Antibody Fv variants against a Xanthomonadaceae toxin co-regulated pilus biosynthesis Q family protein

The target was a toxin co-regulated pilus biosynthesis Q family protein from Xanthomonadaceae.

Target sequence: MNRLSDVTHAIPLQQTHVYQSSPTDSTLKGLLTRWAKDGGMTLSYLHPNDYTLYVPVGDIRTTSIVEAAAELSRAYAGQGVVVSVEKSRIIVSVAGGSTDVEPLPAAGIAPMSPTPAR

Starting Fv, numbered sequentially along each chain: VH: EVQLVQSGAEVKKPGSSVKVSCKASGYTSLDYFMHWVRQAPGQGLEWIGEIFVLADYAKYNQKFKDRATLTVDKSTSTAYMELSSLRSEDTAVYYCARFMIHGGRLGLQVWGQGTLVTVSS VL: DIQMTQSPSSVSASVGDRVTITCKASQSIYNYYAWYQQKPGKSPKLLIYKAPGSQSGVPSRFSDSGSGTDFTLTISSLQPEDFATYFCQQLGLKSWTFGGGTKVEIK

Every structure and effect described here was computed by a prediction model, and none was measured.

The first variant combined heavy-chain F52L in CDR-H2 with heavy-chain H102F in CDR-H3, and it was predicted to bind much more weakly than the starting Fv. Heavy-chain F52 had rested against target helix residues A70 and S73, whereas H102 had only grazed target A95 and D100. The variant could not be placed reliably, so its contacts were unknown. Losing the flat ring against the helix seemed the likelier cause, although the substitutions were not separated. The starting Fv remained the template, meaning the best design so far.

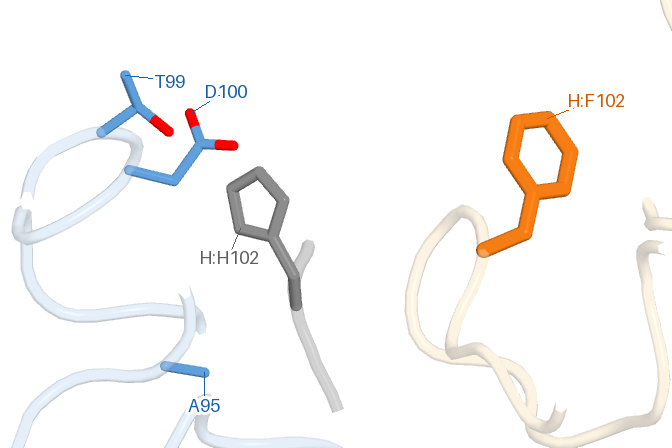
Heavy-chain H102F is laid onto the earlier pose near target A95, T99 and D100, with the old side chain gray, the new one orange and target residues blue. Each close-up shows one of several predicted models, with close polar atoms joined by dashes; a bond that most other predictions lack is treated as absent in the text.

Heavy-chain Y57N in CDR-H2 and I101L in CDR-H3 were together strongly disfavored by the calculation. Y57 had hydrogen-bonded to target E67 and lain against target E67 and A70, while I101 had covered a nonpolar patch formed by target A77, G80, V82 and A95. No dependable pose emerged. Asparagine has much less reach than tyrosine, and leucine branches differently from isoleucine, so either could have spoiled the fit.

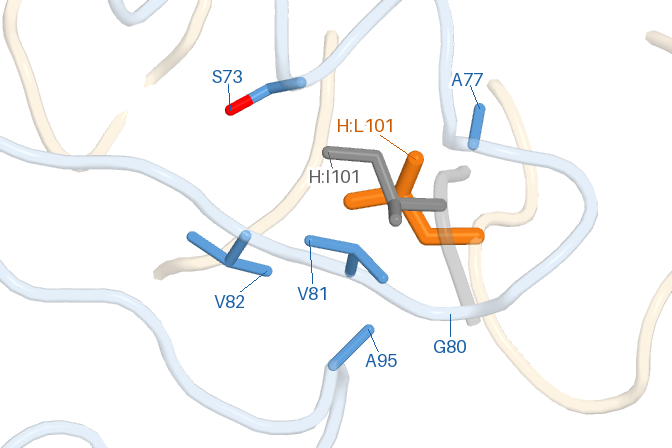
Heavy-chain I101L is shown with target S73, A77, G80, V81, V82 and A95.

Light-chain A51K, in CDR-L2, was predicted to weaken binding. The alanine had made only glancing contact with target G108, and the lysine variant had no trustworthy placement. A long, charged side chain may have been hard to accommodate there, but so faint a contact explained little.

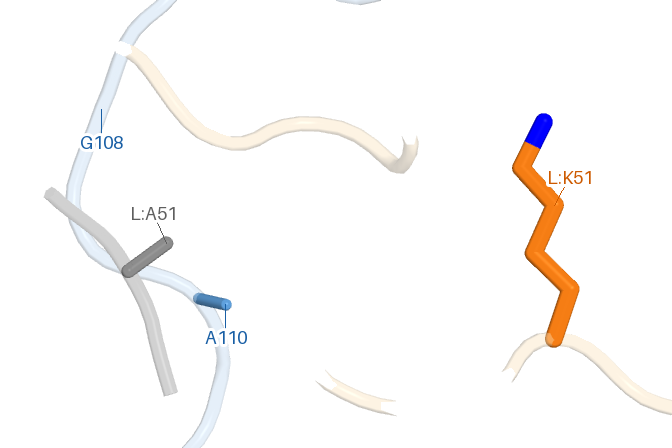
Light-chain A51K is overlaid on the earlier pose beside target G108 and A110.

With heavy-chain F52Y and light-chain Y30R in CDR-L1, predicted binding was far weaker. Light-chain Y30 had no consistent target contact in the template, and the variant's binding mode was uncertain. The hydroxyl added at heavy-chain position 52 may have lacked room or a polar partner near target A70 and S73, though an effect of the arginine could not be excluded.

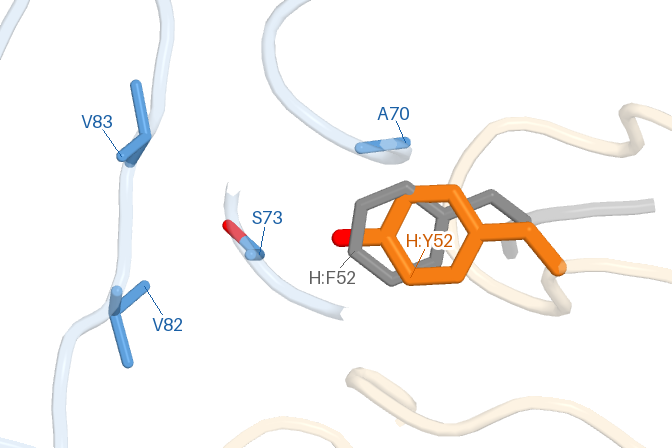
Heavy-chain F52Y is shown with target A70, S73, V82 and V83.

Heavy-chain H102R left predicted binding essentially unchanged. The histidine had brushed target A95 and D100, and in a shifted pose the arginine brushed only D100. This peripheral position apparently had room for a large side chain but gained nothing from it, and the template stayed the same.

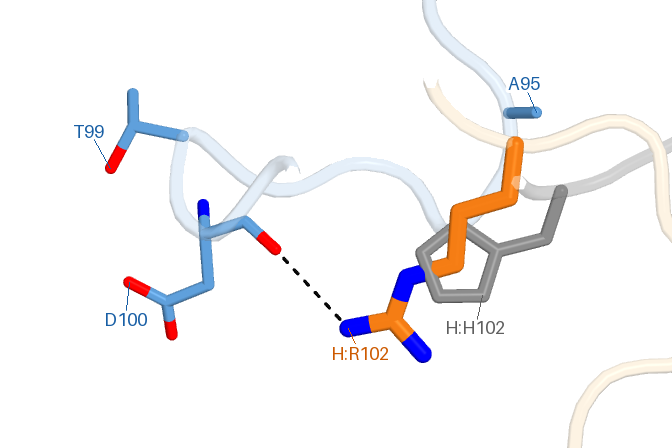
Heavy-chain H102R appears alongside target A95, T99 and D100.

Heavy-chain R105L, in CDR-H3, was predicted to stabilize the complex. Neither the arginine nor the leucine held a persistent contact with the target, so direct contacts did not explain the gain. The pose moved, which might reflect an indirect effect on how the loop sat. This variant became the template.

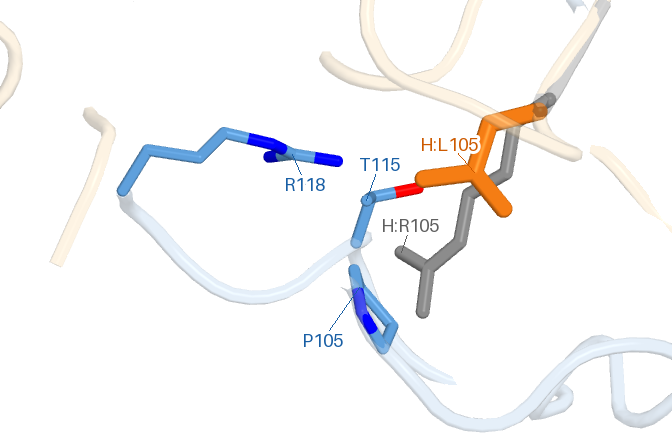
Heavy-chain R105L is shown with target P105, T115 and R118, with the old binder laid onto the new pose.

Pairing heavy-chain F52H with light-chain Q55Y in CDR-L2 was predicted to destabilize the complex severely. Light-chain Q55 had not engaged the target consistently, and the variant yielded no reliable structure of the complex. Histidine is smaller and more polar than phenylalanine and plausibly suited the surface at target A70 less well. Leucine, tyrosine and histidine at heavy-chain position 52 had now each accompanied a large loss, though always with a second substitution.

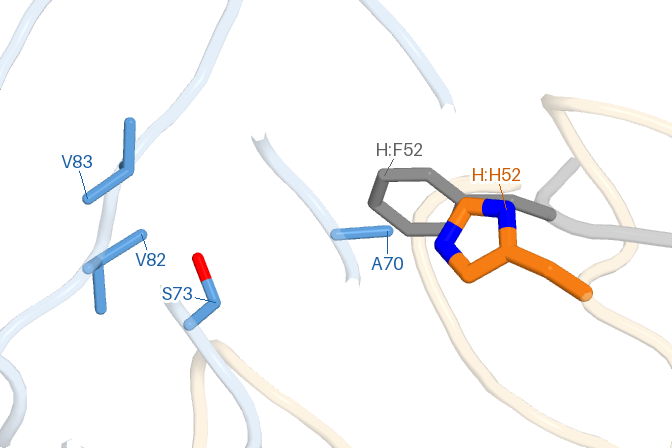
Heavy-chain F52H is drawn with target A70, S73, V82 and V83.

Heavy-chain H102R, this time on the template carrying R105L, made no appreciable difference to predicted binding. Here the histidine had lightly touched target A77. The arginine formed a salt bridge with target D100, and as the pose shifted, light-chain K94 came against target D59. An exposed ion pair often barely repays the cost of displacing water and ordering flexible side chains, which may be why the new contacts brought no benefit. The substitution was not kept.

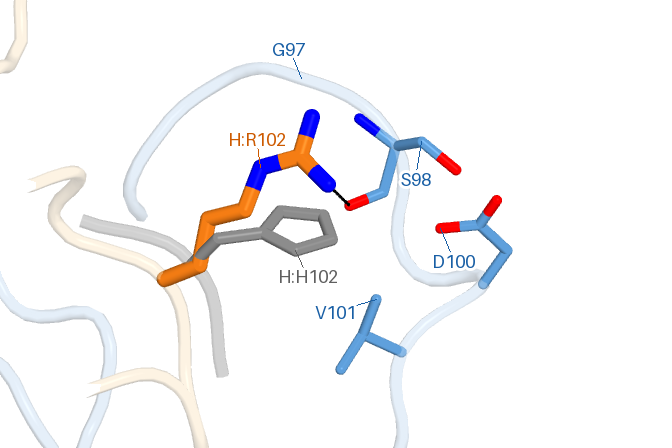
Heavy-chain H102R is shown near target G97, S98, D100 and V101, with the old binder superimposed on the new pose.

The heavy-chain Y57W variant was predicted to bind far more weakly. The tyrosine had lain along target V66, E67 and A70 while hydrogen-bonding to E67, and with tryptophan the Fv could not be positioned with confidence. Because this was a single substitution, it showed that an aromatic ring alone was not enough. The wider indole probably could not reproduce both the fit of the phenol ring and the position of its hydroxyl.

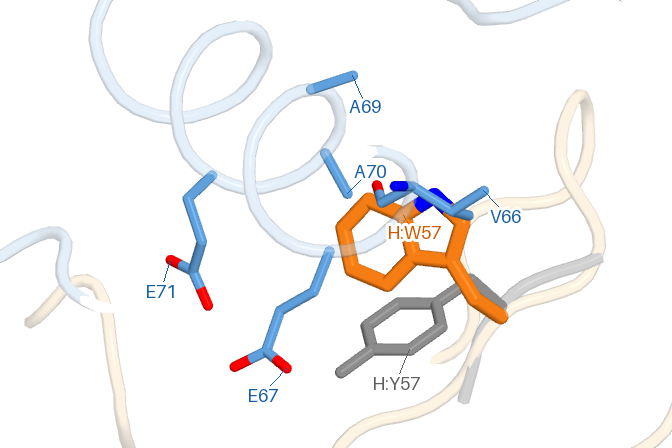
Heavy-chain Y57W is laid onto the earlier pose beside target V66, E67, A69, A70 and E71.

Heavy-chain M100P and H102S, both in CDR-H3, were together predicted to strengthen binding. The methionine had lacked a lasting target contact, whereas the proline just reached target A77. The serine kept the histidine's light touch on target A77 and also skimmed target G80 and D100. In the altered pose, the light-chain L93 backbone gained a hydrogen bond to target R74, while light-chain W96 lost its packing against that residue. Proline may have restrained the loop and serine may have eased its approach, but their contributions could not be separated. Both entered the template.

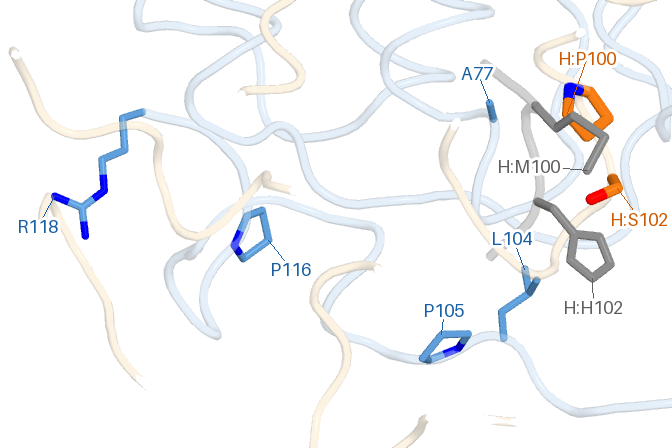
Heavy-chain M100P and H102S are shown with target A77, L104, P105, P116 and R118.

The calculation heavily disfavored heavy-chain A55Y combined with Y57E, both in CDR-H2. A55 had only grazed target V66, while Y57 had packed against target V66 and E67 and hydrogen-bonded to the latter. No credible pose was available for the variant. Glutamate would remove the ring and put a negative charge near target E67, a likely source of repulsion, and the bulky new tyrosine might have added crowding.

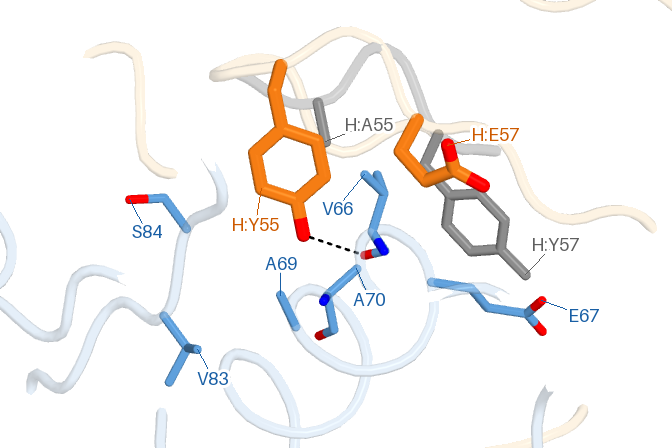
Heavy-chain A55Y and Y57E appear with target V66, E67, A69, A70, V83 and S84.

Predicted binding was weaker with heavy-chain I101L and G104F in CDR-H3. The isoleucine had contacted target S73, A77, G80, V82 and A95, but leucine retained only S73 and A77. The glycine had brushed target G78, and phenylalanine managed only marginal contact with target G78, Q79 and L104. The pose also shifted, and heavy-chain F33 lost its packing on target S73. Isoleucine's shape seemed to suit the nonpolar patch better, although replacing a flexible glycine could also have distorted the loop.

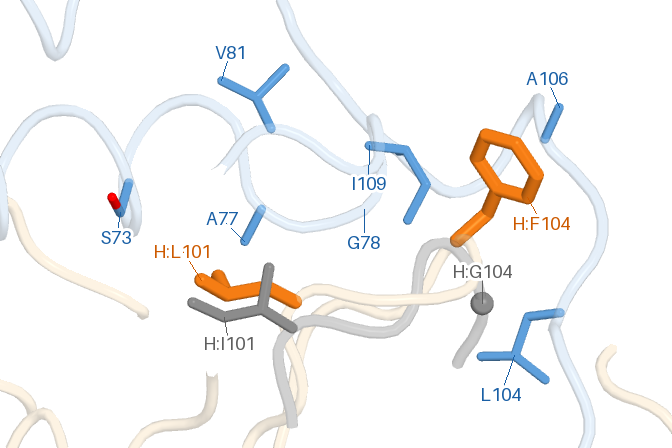
Heavy-chain I101L and G104F are shown with target S73, A77, G78, V81, L104, A106 and I109.

Heavy-chain D31G in CDR-H1 with light-chain Y32F in CDR-L1 was neither favored nor disfavored by the calculation. Glycine gave up the aspartate's packing on target V82 and A95 and its hydrogen bond to the target G96 backbone. The light-chain ring moved from target Y54 and P56 to V55 and P56, and in the shifted pose heavy-chain F33 gained contact with target A70. Either the lost contacts were worth little or the new ones offset them. Neither substitution was carried forward.

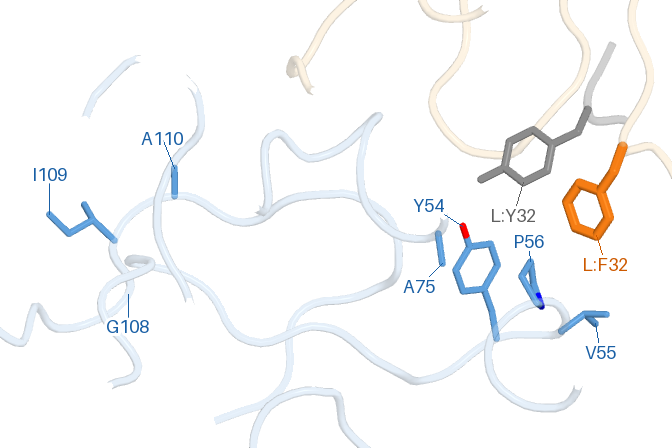
Light-chain Y32F is drawn among target residues including Y54, V55, P56 and A75.

Light-chain Y32E was predicted to bind about as tightly as the template. The tyrosine had leaned on target Y54 and P56, whereas the glutamate found no regular partner and the pose moved. This suggested that the ring was dispensable despite its visible packing. The template kept its tyrosine.

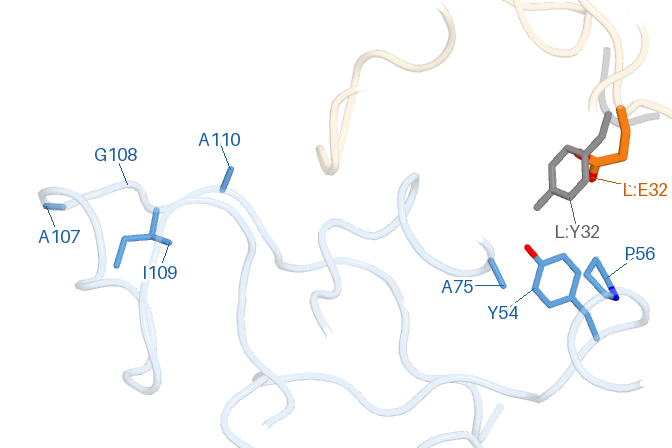
Light-chain Y32E is shown with target residues including Y54, P56 and A75.

Heavy-chain G103P in CDR-H3 with light-chain N31S in CDR-L1 was predicted to strengthen binding greatly. The glycine had hovered at the edge of contact with target A77 through G80 and D100, whereas the proline settled against target Q79 and G80. Light-chain position 31 had no stable target contact before or after. Elsewhere, heavy-chain Y57 regained target A70 and light-chain W96 regained target R74, while heavy-chain L106 lost its packing on target A77. Proline plausibly stiffened the loop and supplied a nonpolar surface at the end of the target helix, but no variant separated it from the serine. Both substitutions were kept.

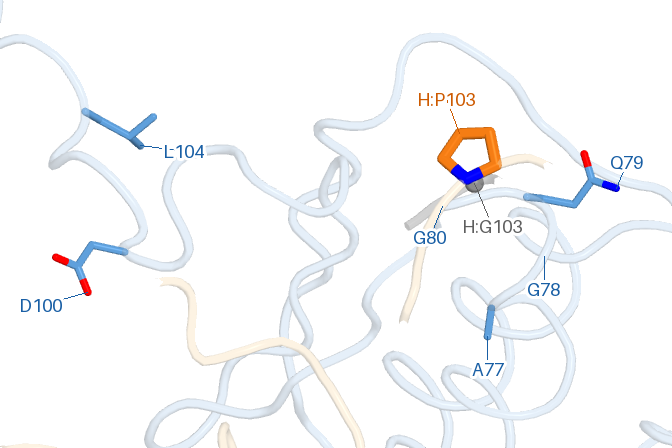
Heavy-chain G103P is shown with target A77, G78, Q79, G80, D100 and L104.

That variant was the best overall and was predicted to bind much more tightly than the starting Fv. It carried heavy-chain M100P, H102S, G103P and R105L, together with light-chain N31S.

Final Fv: VH: EVQLVQSGAEVKKPGSSVKVSCKASGYTSLDYFMHWVRQAPGQGLEWIGEIFVLADYAKYNQKFKDRATLTVDKSTSTAYMELSSLRSEDTAVYYCARFPISPGLLGLQVWGQGTLVTVSS VL: DIQMTQSPSSVSASVGDRVTITCKASQSIYSYYAWYQQKPGKSPKLLIYKAPGSQSGVPSRFSDSGSGTDFTLTISSLQPEDFATYFCQQLGLKSWTFGGGTKVEIK

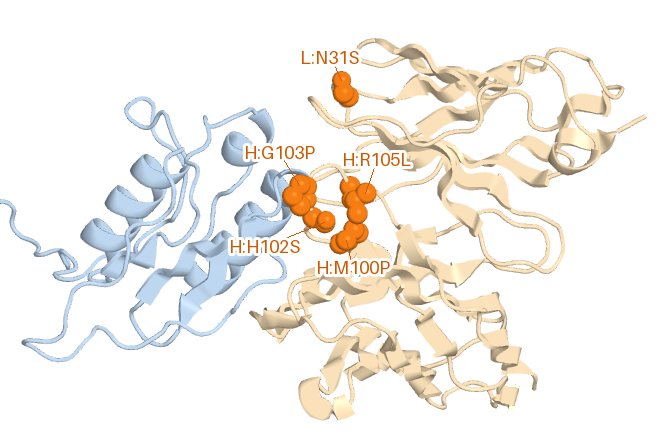
The whole final complex is shown with the target pale blue, the binder pale orange and the side chains that differ from the start as orange spheres.

Overall, the predictions favored a binder that followed the target helix from V66 to Q79 and covered the nonpolar patch beside it. The clearest preference was for tyrosine at heavy-chain position 57, with its ring on the helix and a hydrogen bond to target E67. Paired substitutions also pointed to phenylalanine at heavy-chain position 52, against target A70 and S73, and isoleucine at heavy-chain position 101, over target A77, G80, V82 and A95.

Around that isoleucine, the calculation favored a CDR-H3 with prolines at positions 100 and 103, serine at 102 and leucine at 105. In the final model, heavy-chain S102 and G104 made backbone-to-backbone hydrogen bonds with target A77 and G78, respectively. Heavy-chain E50 and K59 formed salt bridges with target R74 and E71, and heavy-chain F33 and F99 and light-chain L93, K94 and W96 added packing, though none of these charged or packing residues was varied.

The predictions argued against replacing heavy-chain F52, Y57 or I101, even with similar side chains, and against lysine at light-chain position 51. They gave no reward for reaching target D100 with an arginine, and they tolerated losing the ring at light-chain position 32.